# Side-chain swaps in a minibinder against a Roseobacteraceae Tat pathway signal sequence domain protein

## The starting interface

The starting design was a 91-residue minibinder that laid four strands against a mostly β-stranded surface of its target, a Tat pathway signal sequence domain protein from Roseobacteraceae. All structures and binding outcomes described here were predicted by computation, and none was measured.

Target sequence: MQPYRHIGACLATAAAVLFGTAAQAQEATPPAGVALELNAADLVGEACRITFVATNTGTAPIDRAVYETVLFGADGGVMMLTLFDFGSLPAGVPRVRQFQIADTACGRIGSLLINGAGTCTVEGADSDVCAKGLATSSRLNIGLQG

Starting binder sequence: MEVKFIYKVILKGVSMYVLKRGGKLYLDMNFRDEKTNIGQVYFLRIKESHLELVKKLEEKFEDIVKNAKDSEIFDKLMKVFNDFVEEIKKE

Modelled complex:
């Protein structure tokens, strides 16, 4: 038996482990795609104005992102299905996108579900990055999933 | 989910969905006002007898998107949509 084989390898490994943990933030990085935050809901006349902050977390600009979105009522039932067109999303830059839902008080909305991408174009071609790289969050009691 | 998608059109400045839920037909419209960058969303109950009017509406939208100046598209789409809404109120 060679009891000293472990001593040399352990010392070098221990030093690398201590400063290797500085790269743990890279392991927590979301996949490249769209980070979509439900930021505000405000009554404007008889419409609910929903505000999103959308960030393209990839390196290529998204030419157009359209999300199929289900709105659930406060009672949990499907209230509507719509296509939110977020337009172009430059790489690495947060964009505010707003939608006014006609004849809908904000209190009627319980939650939103991003059901998929109706359109996603990157550099002139269809892409799955809008759906596969989607990360959702909400600052509101209205939830956002997808 | 008990929603069946019948028909979907995505054009510059407007998206349009016809769907069936619980035996009822609905029209979802989303318009993009490029001047404000705010989407305007309408969700309407429609009848099966209205589907021919929806088809004509789509044709008018396609014509507007193809032929109008970008700065005029939203106003023209909204005028045509408002006329459609008035027509379906007549049955």
């Amino acid at each position: 038996m060679q009891p000293y084989r472990h001593i040399g390898a352990c010392l070098a490994t221990a030093a690398a482990v201590l400063f290797g943990t500085a790269a743990q933030a890279q392991e927590a990085t979301p996949p490249a795609g769209v980070a979509l935050e439900l930021n505000a809901a405000d009554l404007v006349g008889e419409a609910c104005r929903i505000t999103f902050v959308a960030t393209n977390t990839g390196t290529a600009p998204i030419d157009r992102a359209v999300y199929e979105t289900v709105l659930f009522g406060a009672d949990g039932g499907v209230m509507m299905l719509t296509l939110f067109d977020f337009g172009s999303l430059p790489a690495g830059v947060p964009r505010v996108r707003q939608f006014q839902i006609a004849d809908t008080a904000c209190g009627r909305i319980g939650s939103l579900l991003i059901n998929g991408a109706g359109t996603c174009t990157v550099e002139g071609a269809d892409s799955d990055v809008c759906a596969k790289g989607l990360a959702t969050s909400s600052r509101l009691n209205i939830g956002l999933q997808g | 989910m008990e929603v069946k998608f019948i028909y979907k059109v995505i054009l510059k400045g407007v998206s349009m969905y016809v769907l069936k839920r619980g035996g009822k037909l609905y029209l979802d419209m989303n318009f993009r006002d490029e001047k404000t960058n705010i989407g305007q969303v309408y969700f309407l109950r429609i009848k099966e007898s209205h589907l021919e009017l929806v088809k004509k509406l789509e044709e008018k939208f396609e014509d507007i998107v193809k032929n109008a100046k970008d700065s005029e598209i939203f106003d023209k789409l909204m005028k045509v949509f408002n006329d459609f809404v008035e027509e379906i109120k007549k049955e």

The binder's fourth strand paired with the target through backbone hydrogen bonds, from Gly39 to target Gln98 and Gln100, and from Val41 to target Gln100 and Ala102. On the third strand, Asp28 hydrogen-bonded to target Thr82, while Asn30 and Arg32 reached the backbone of target Leu83 and Asp85. Binder Phe5, Tyr17, Leu19 and Phe43 covered a nonpolar stretch formed by target Met80, Leu81 and Leu83. Each design was built from, and compared with, the best one so far, called the baseline.

## The first and third strands

Swapping binder lysine 8 to arginine left computed binding about level. On the first strand, the lysine had formed a salt bridge with target Glu68 and rested against target Leu83. The arginine kept only the Leu83 contact, which suggested that the salt bridge contributed little. The swap was not kept.

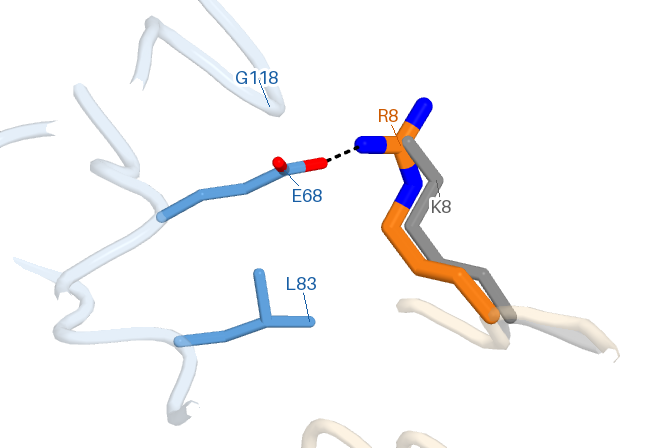
Binder lysine 8 to arginine, with the old side chain in gray, the new one in orange, and target Glu68, Leu83 and Gly118 in blue. Only one of the repeated predictions is pictured each time, with dashes for its possible hydrogen bonds; the description keeps to bonds found in a majority of the models.

The design changing binder aspartate 28 to valine ranked lower. Valine still lay against target Thr82, but its hydrocarbon side chain could not accept a hydrogen bond as the carboxylate had. Binder Arg32 also lost its bond to the backbone of target Asp85. The missing polar contacts were a plausible cause of the decline.

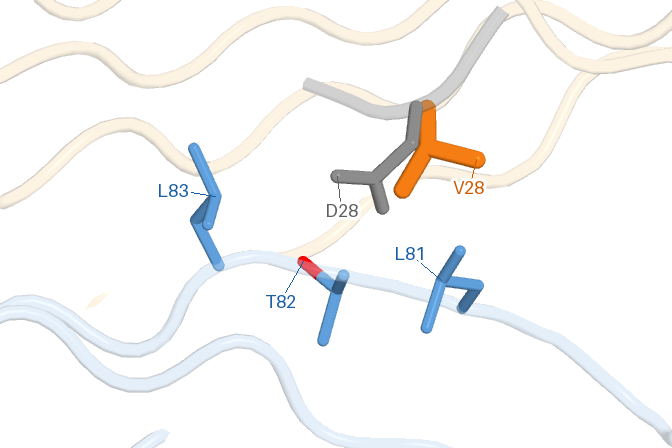
Binder aspartate 28 to valine, beside target Leu81, Thr82 and Leu83.

## The pairing strand and the adjoining sheet

When binder valine 41 was swapped to tyrosine, computed binding went down sharply. The valine had fitted against target Thr82, Phe84 and Ile101 while its backbone took part in the strand pairing. With tyrosine, the binder could not be placed reliably on the target, so there were no new contacts to read. The ring was probably too large for the site.

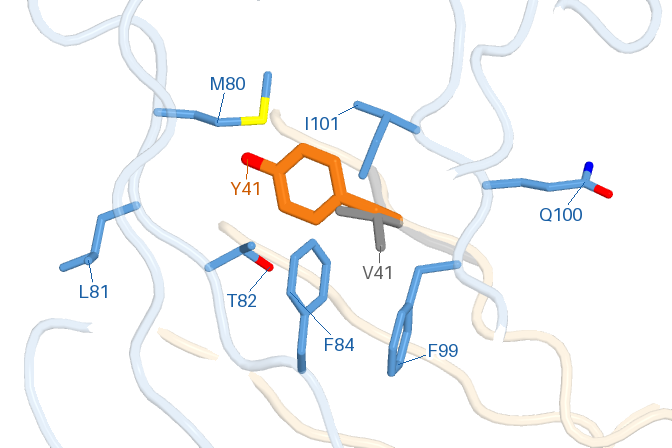
Binder valine 41 to tyrosine, among target residues including Thr82, Phe84, Phe99 and Ile101.

Changing binder isoleucine 38 to methionine made no appreciable difference to the ranking. Isoleucine had touched target Gln98 and Gln100, and the longer, more flexible methionine reached target Arg49 and Phe99 as well. This wider reach brought no predicted benefit, and isoleucine stayed.

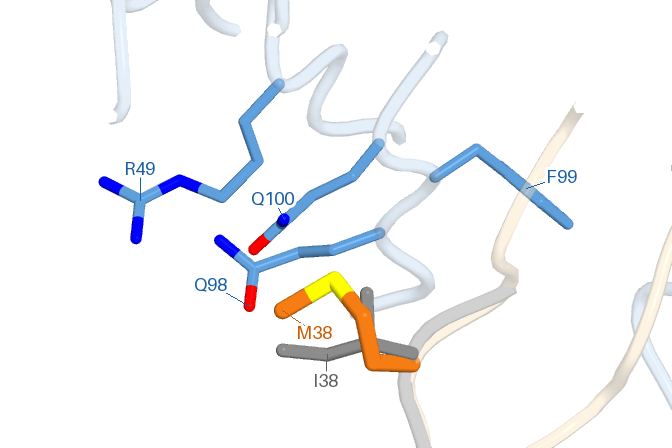
Binder isoleucine 38 to methionine, with target Arg49, Gln98, Phe99 and Gln100.

A swap of binder methionine 16 to phenylalanine ranked alongside the baseline. Both side chains at this second-strand position only grazed target Leu83. Contacts appeared elsewhere, between binder Tyr17 and Asn30 and target Thr82, and between binder Val41 and target Gln100, but they did not lift the design and it was set aside.

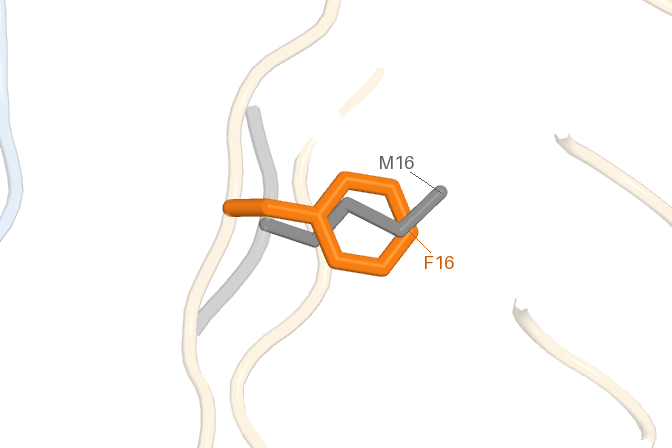
Binder methionine 16 to phenylalanine, with no target residue near enough to be drawn.

Swapping binder valine 41 to phenylalanine gave a design that ranked far lower. As with tyrosine, no dependable bound arrangement emerged to replace the valine's fit against target Thr82, Phe84 and Ile101. Because phenylalanine lacks the tyrosine hydroxyl, the bulky ring they share was the likelier problem.

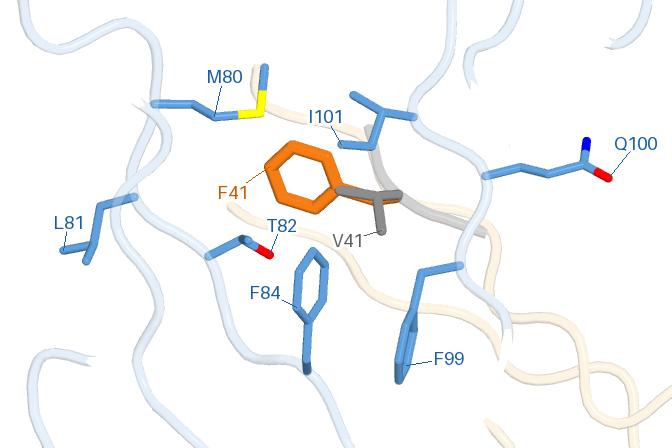
Binder valine 41 to phenylalanine, with target Thr82, Phe84, Phe99, Ile101 and their neighbors.

With binder glycine 39 swapped to threonine, computed binding went up. The backbone bonds to target Gln98 and Gln100 persisted, and the new side chain settled against target Phe99. Threonine is β-branched and favors strands far more than glycine does, so it may have steadied the pairing as well as adding contact. Elsewhere, binder Asn30 gained a hydrogen bond to target Thr82, binder Ser15 left target Leu83, and binder Arg21 and Arg32 lost their bonds to the target backbone. This design became the baseline.

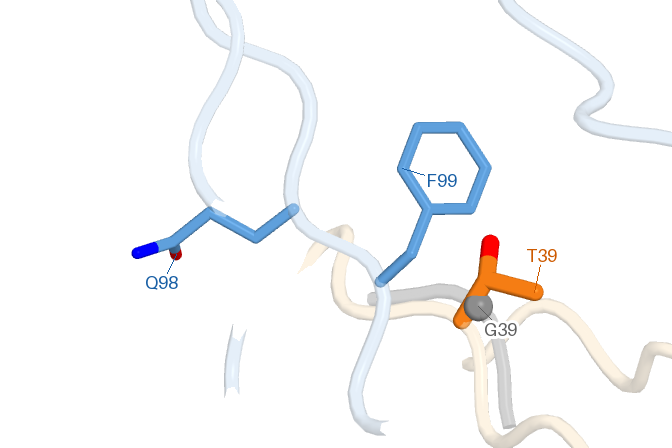
Binder glycine 39 to threonine, next to target Gln98 and Phe99.

Computed binding went down steeply on swapping binder valine 41 to histidine. In the new baseline, valine sat against target Phe99 and Ile101. Histidine preserved the backbone pairing, touched target Thr82, Phe84 and Ile101, and hydrogen-bonded to Thr82, but no longer met Phe99. Binder Leu19, Arg21 and Asn30 lost contacts, while Val3, Phe5 and Ile10 gained others. A larger, polar ring seemed to fit here only by disturbing the surrounding interface.

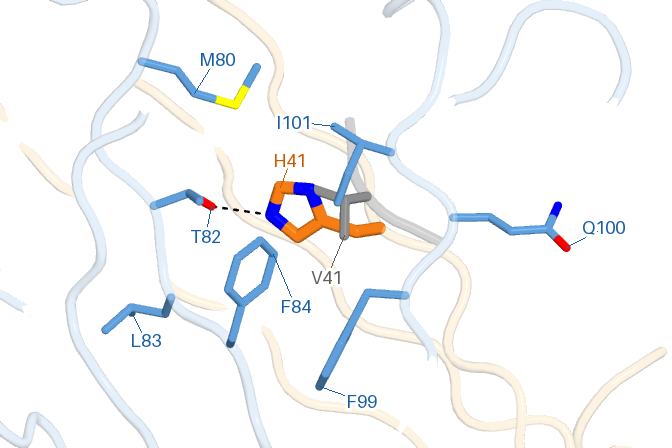
Binder valine 41 to histidine, among target residues including Thr82, Phe84, Phe99 and Ile101.

## Polar positions around the sheet

The swap of binder asparagine 30 to histidine left the ranking essentially unchanged. Histidine kept the hydrogen bond to target Thr82 and exchanged a bond to the backbone of target Leu83 for contact with target Phe84. Binder Val3 and Phe5 gained contacts with target Leu81 and Leu83, respectively, as binder Leu19 lost its own with Leu81. The exchanges apparently balanced, and the baseline stood.

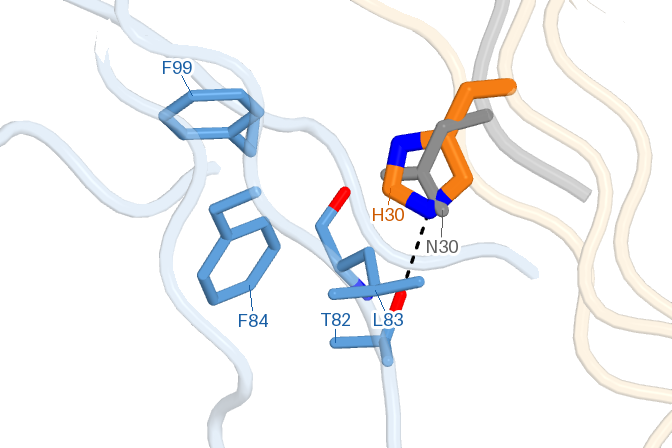
Binder asparagine 30 to histidine, with target Thr82, Leu83, Phe84 and Phe99.

Computed binding held steady when binder asparagine 37 was changed to aspartate. The asparagine, on the fourth strand, had only brushed target Val96, Arg97 and Gln98, whereas aspartate formed a salt bridge with Arg97. Charged groups give up favorable contacts with water in order to pair, which may explain the absence of a net gain. The swap was not carried forward.

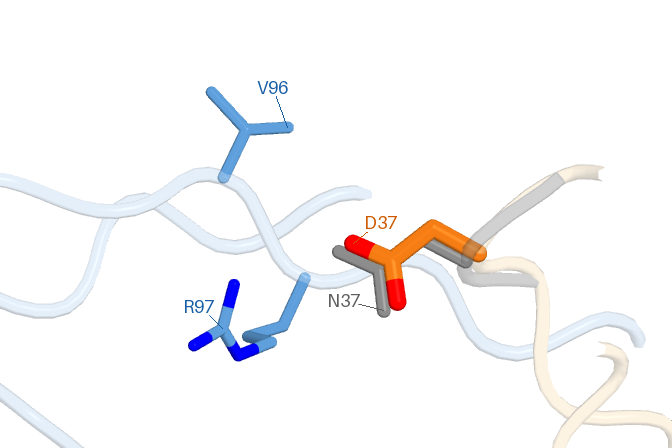
Binder asparagine 37 to aspartate, near target Val96 and Arg97.

A design combining binder lysine 12 to aspartate with asparagine 30 to histidine ranked higher. His30 again bonded to target Thr82 and lay against target Phe84. Lys12, in a loop, had made no lasting contact, and Asp12 sat near target Asp85, where like charges would ordinarily repel. The contacts therefore did not explain the gain. His30 alone had been neutral, which implicated Asp12, but whether it needed the histidine was untested. Both swaps entered the baseline.

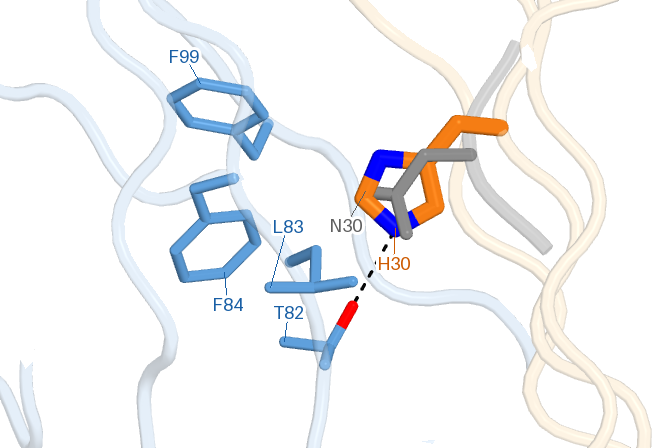
Binder asparagine 30 to histidine in the paired design, with target Thr82, Leu83, Phe84 and Phe99.

Swapping binder glutamine 40 to lysine sent computed binding down. Glutamine, between the two backbone-pairing residues, had rested on target Gln100, which lysine scarcely reached. Binder Tyr7 lost the hydrogen bond to target Arg64 and the contact with target Leu83 that it had in the baseline, and binder Asp12 was no longer near target Asp85. New contacts from binder Met1 to target Val70 and binder Ile10 to target Arg64 apparently did not compensate.

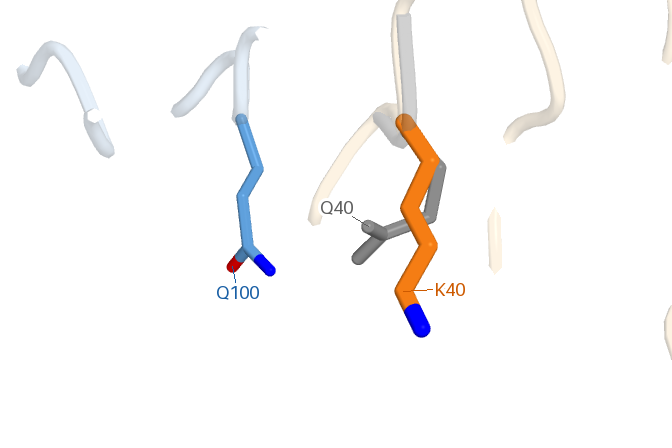
Binder glutamine 40 to lysine, beside target Gln100.

## The sheet face and its margins

Together, the binder swaps tyrosine 17 to asparagine and aspartate 28 to threonine ranked lower than the baseline. The tyrosine had covered target Leu81 and Leu83, while the smaller asparagine instead hydrogen-bonded to the Leu81 backbone and to target Thr82. Binder Thr28 touched Thr82 without bonding to it. Binder Phe5 and Lys8 picked up contacts along this stretch, while Tyr7 and Asp12 lost theirs. This design alone could not assign the decline to either swap.

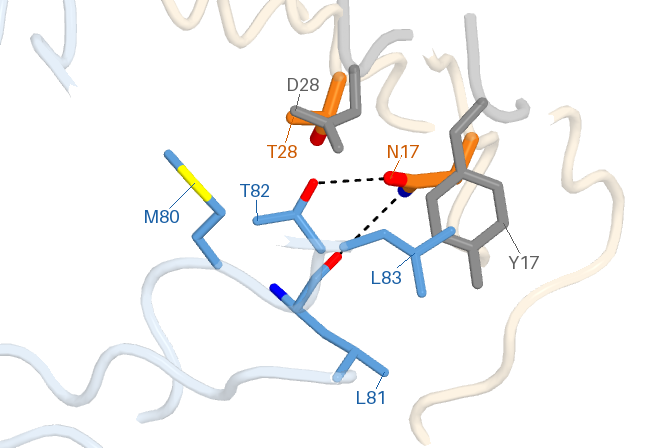
Binder tyrosine 17 to asparagine and aspartate 28 to threonine, with target Met80, Leu81, Thr82 and Leu83.

When binder lysine 8 to arginine was paired with glutamine 40 to lysine, computed binding went down. Lys8 had no persistent contact in this baseline, and arginine merely skimmed target Gly118. Lys40 again gave up close contact with target Gln100, with the same losses at binder Tyr7 and Asp12. The resemblance to Lys40 alone pointed to that swap as the probable cause.

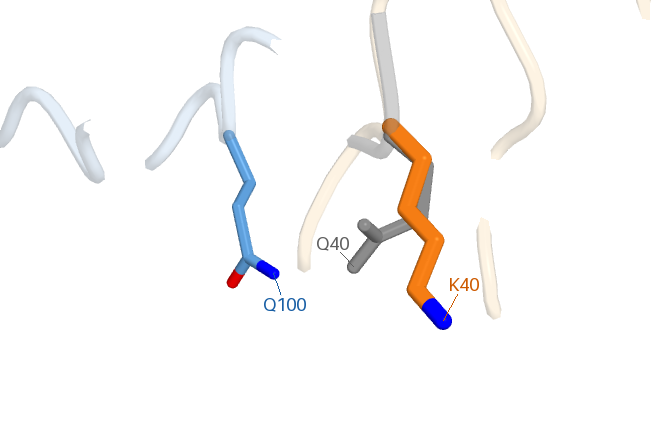
Binder glutamine 40 to lysine in the paired design, with target Gln100.

On its own, binder aspartate 28 to threonine ranked far lower. Threonine both touched and hydrogen-bonded to target Thr82, as aspartate had, so the local contacts did not account for the size of the drop. Farther away, binder Tyr7 parted from target Arg64 and Leu83, and binder Asp12 from target Asp85. Taken with the valine result, this suggested that the site favored aspartate's charge or shape over a neutral, β-branched side chain. Asn17 may have softened the loss in the earlier pair.

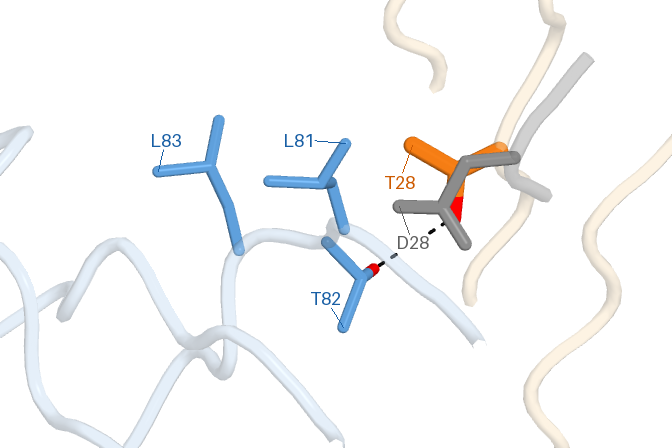
Binder aspartate 28 to threonine, beside target Leu81, Thr82 and Leu83.

Changing binder phenylalanine 5 to lysine left computed binding about where it was. In this baseline the loop phenylalanine had no stable hold on the target, and lysine added a salt bridge to target Glu68. As at binder position 37, a new charge pair brought no evident advantage, and it was not adopted.

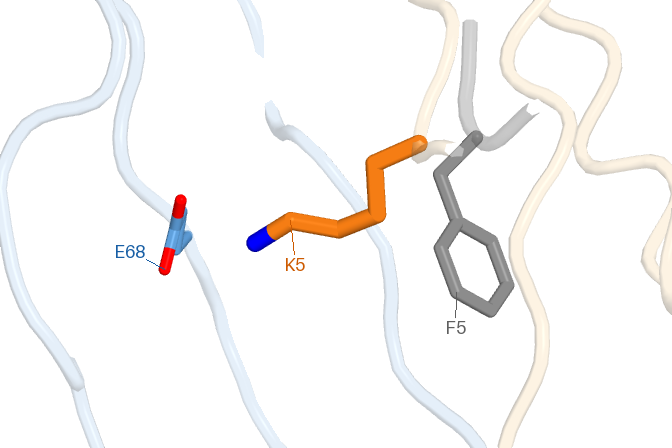
Binder phenylalanine 5 to lysine, with target Glu68.

The design joining binder lysine 8 to arginine with aspartate 28 to threonine ranked much lower. Arginine made only glancing contact with target Leu83, Thr28 kept the bond to target Thr82, and binder Tyr7 and Asp12 again lost their target neighbors. The pattern matched Thr28 alone, which was probably responsible.

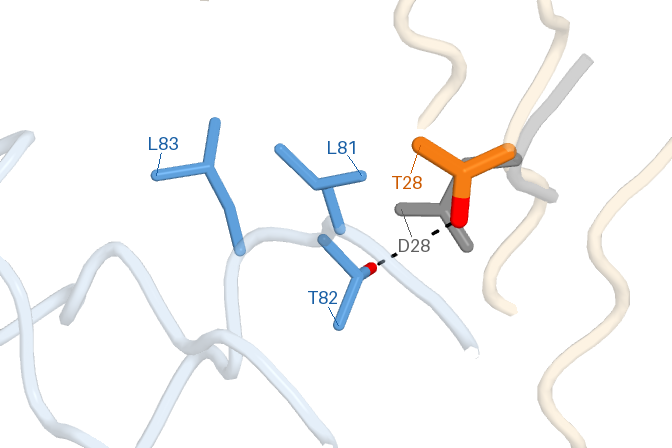
Binder aspartate 28 to threonine in the paired design, with target Leu81, Thr82 and Leu83.

After swaps of binder serine 15 to isoleucine and serine 71 to glutamate, computed binding went down. Neither serine had consistently touched the target in the baseline. Ile15, on the second strand, came against target Asp85, and binder Asp12 was no longer close to that residue, while Glu71 on the second helix stayed out of contact. A nonpolar group beside a carboxylate may have been unfavorable, but neither swap was tested separately.

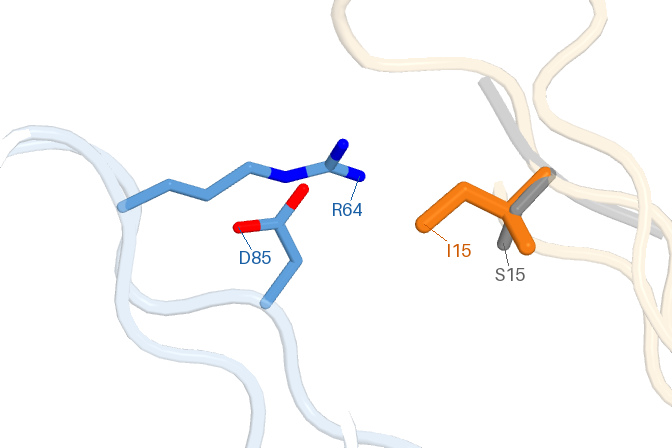
Binder serine 15 to isoleucine, near target Arg64 and Asp85.

## The whole interface

The best design carried three binder swaps: lysine 12 to aspartate, asparagine 30 to histidine and glycine 39 to threonine. It ranked higher than the starting design, and its interface was predicted with confidence.

Final binder sequence: MEVKFIYKVILDGVSMYVLKRGGKLYLDMHFRDEKTNITQVYFLRIKESHLELVKKLEEKFEDIVKNAKDSEIFDKLMKVFNDFVEEIKKE

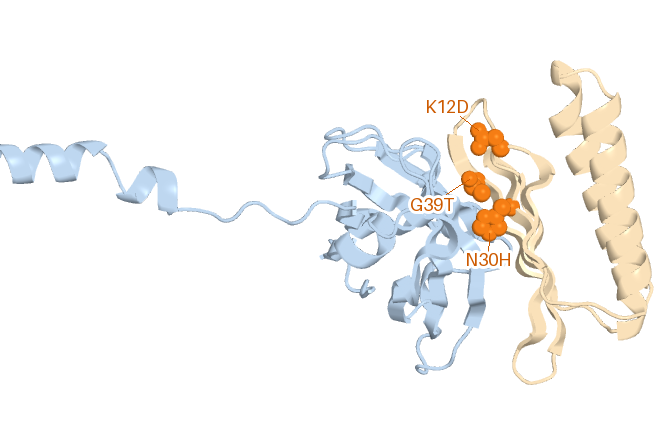
The final complex, with the target in pale blue, the binder in pale orange and the side chains that differ from the start as orange spheres.

The predictions favored a binder that paired its fourth strand with target Gln98, Gln100 and Ala102. Along that binder strand, they preferred threonine to glycine at 39, against target Phe99, glutamine to lysine at 40, and a compact, nonpolar valine at 41, against target Phe99 and Ile101. Facing target Thr82, they favored aspartate at binder position 28 and accepted either asparagine or histidine as a hydrogen-bonding partner at 30. Binder Tyr7, Tyr17, Leu19 and Phe43 covered target Met80, Leu81 and Leu83, although none was swapped alone, and loss of the Tyr7 contacts accompanied several declines. Binder Asp12 was favored alongside His30 for reasons the contacts did not reveal.

The predictions weighed most heavily against rings at binder position 41 and threonine at 28, and also against valine at 28 and lysine at 40. Extra salt bridges to target Glu68 or Arg97 offered no computed gain.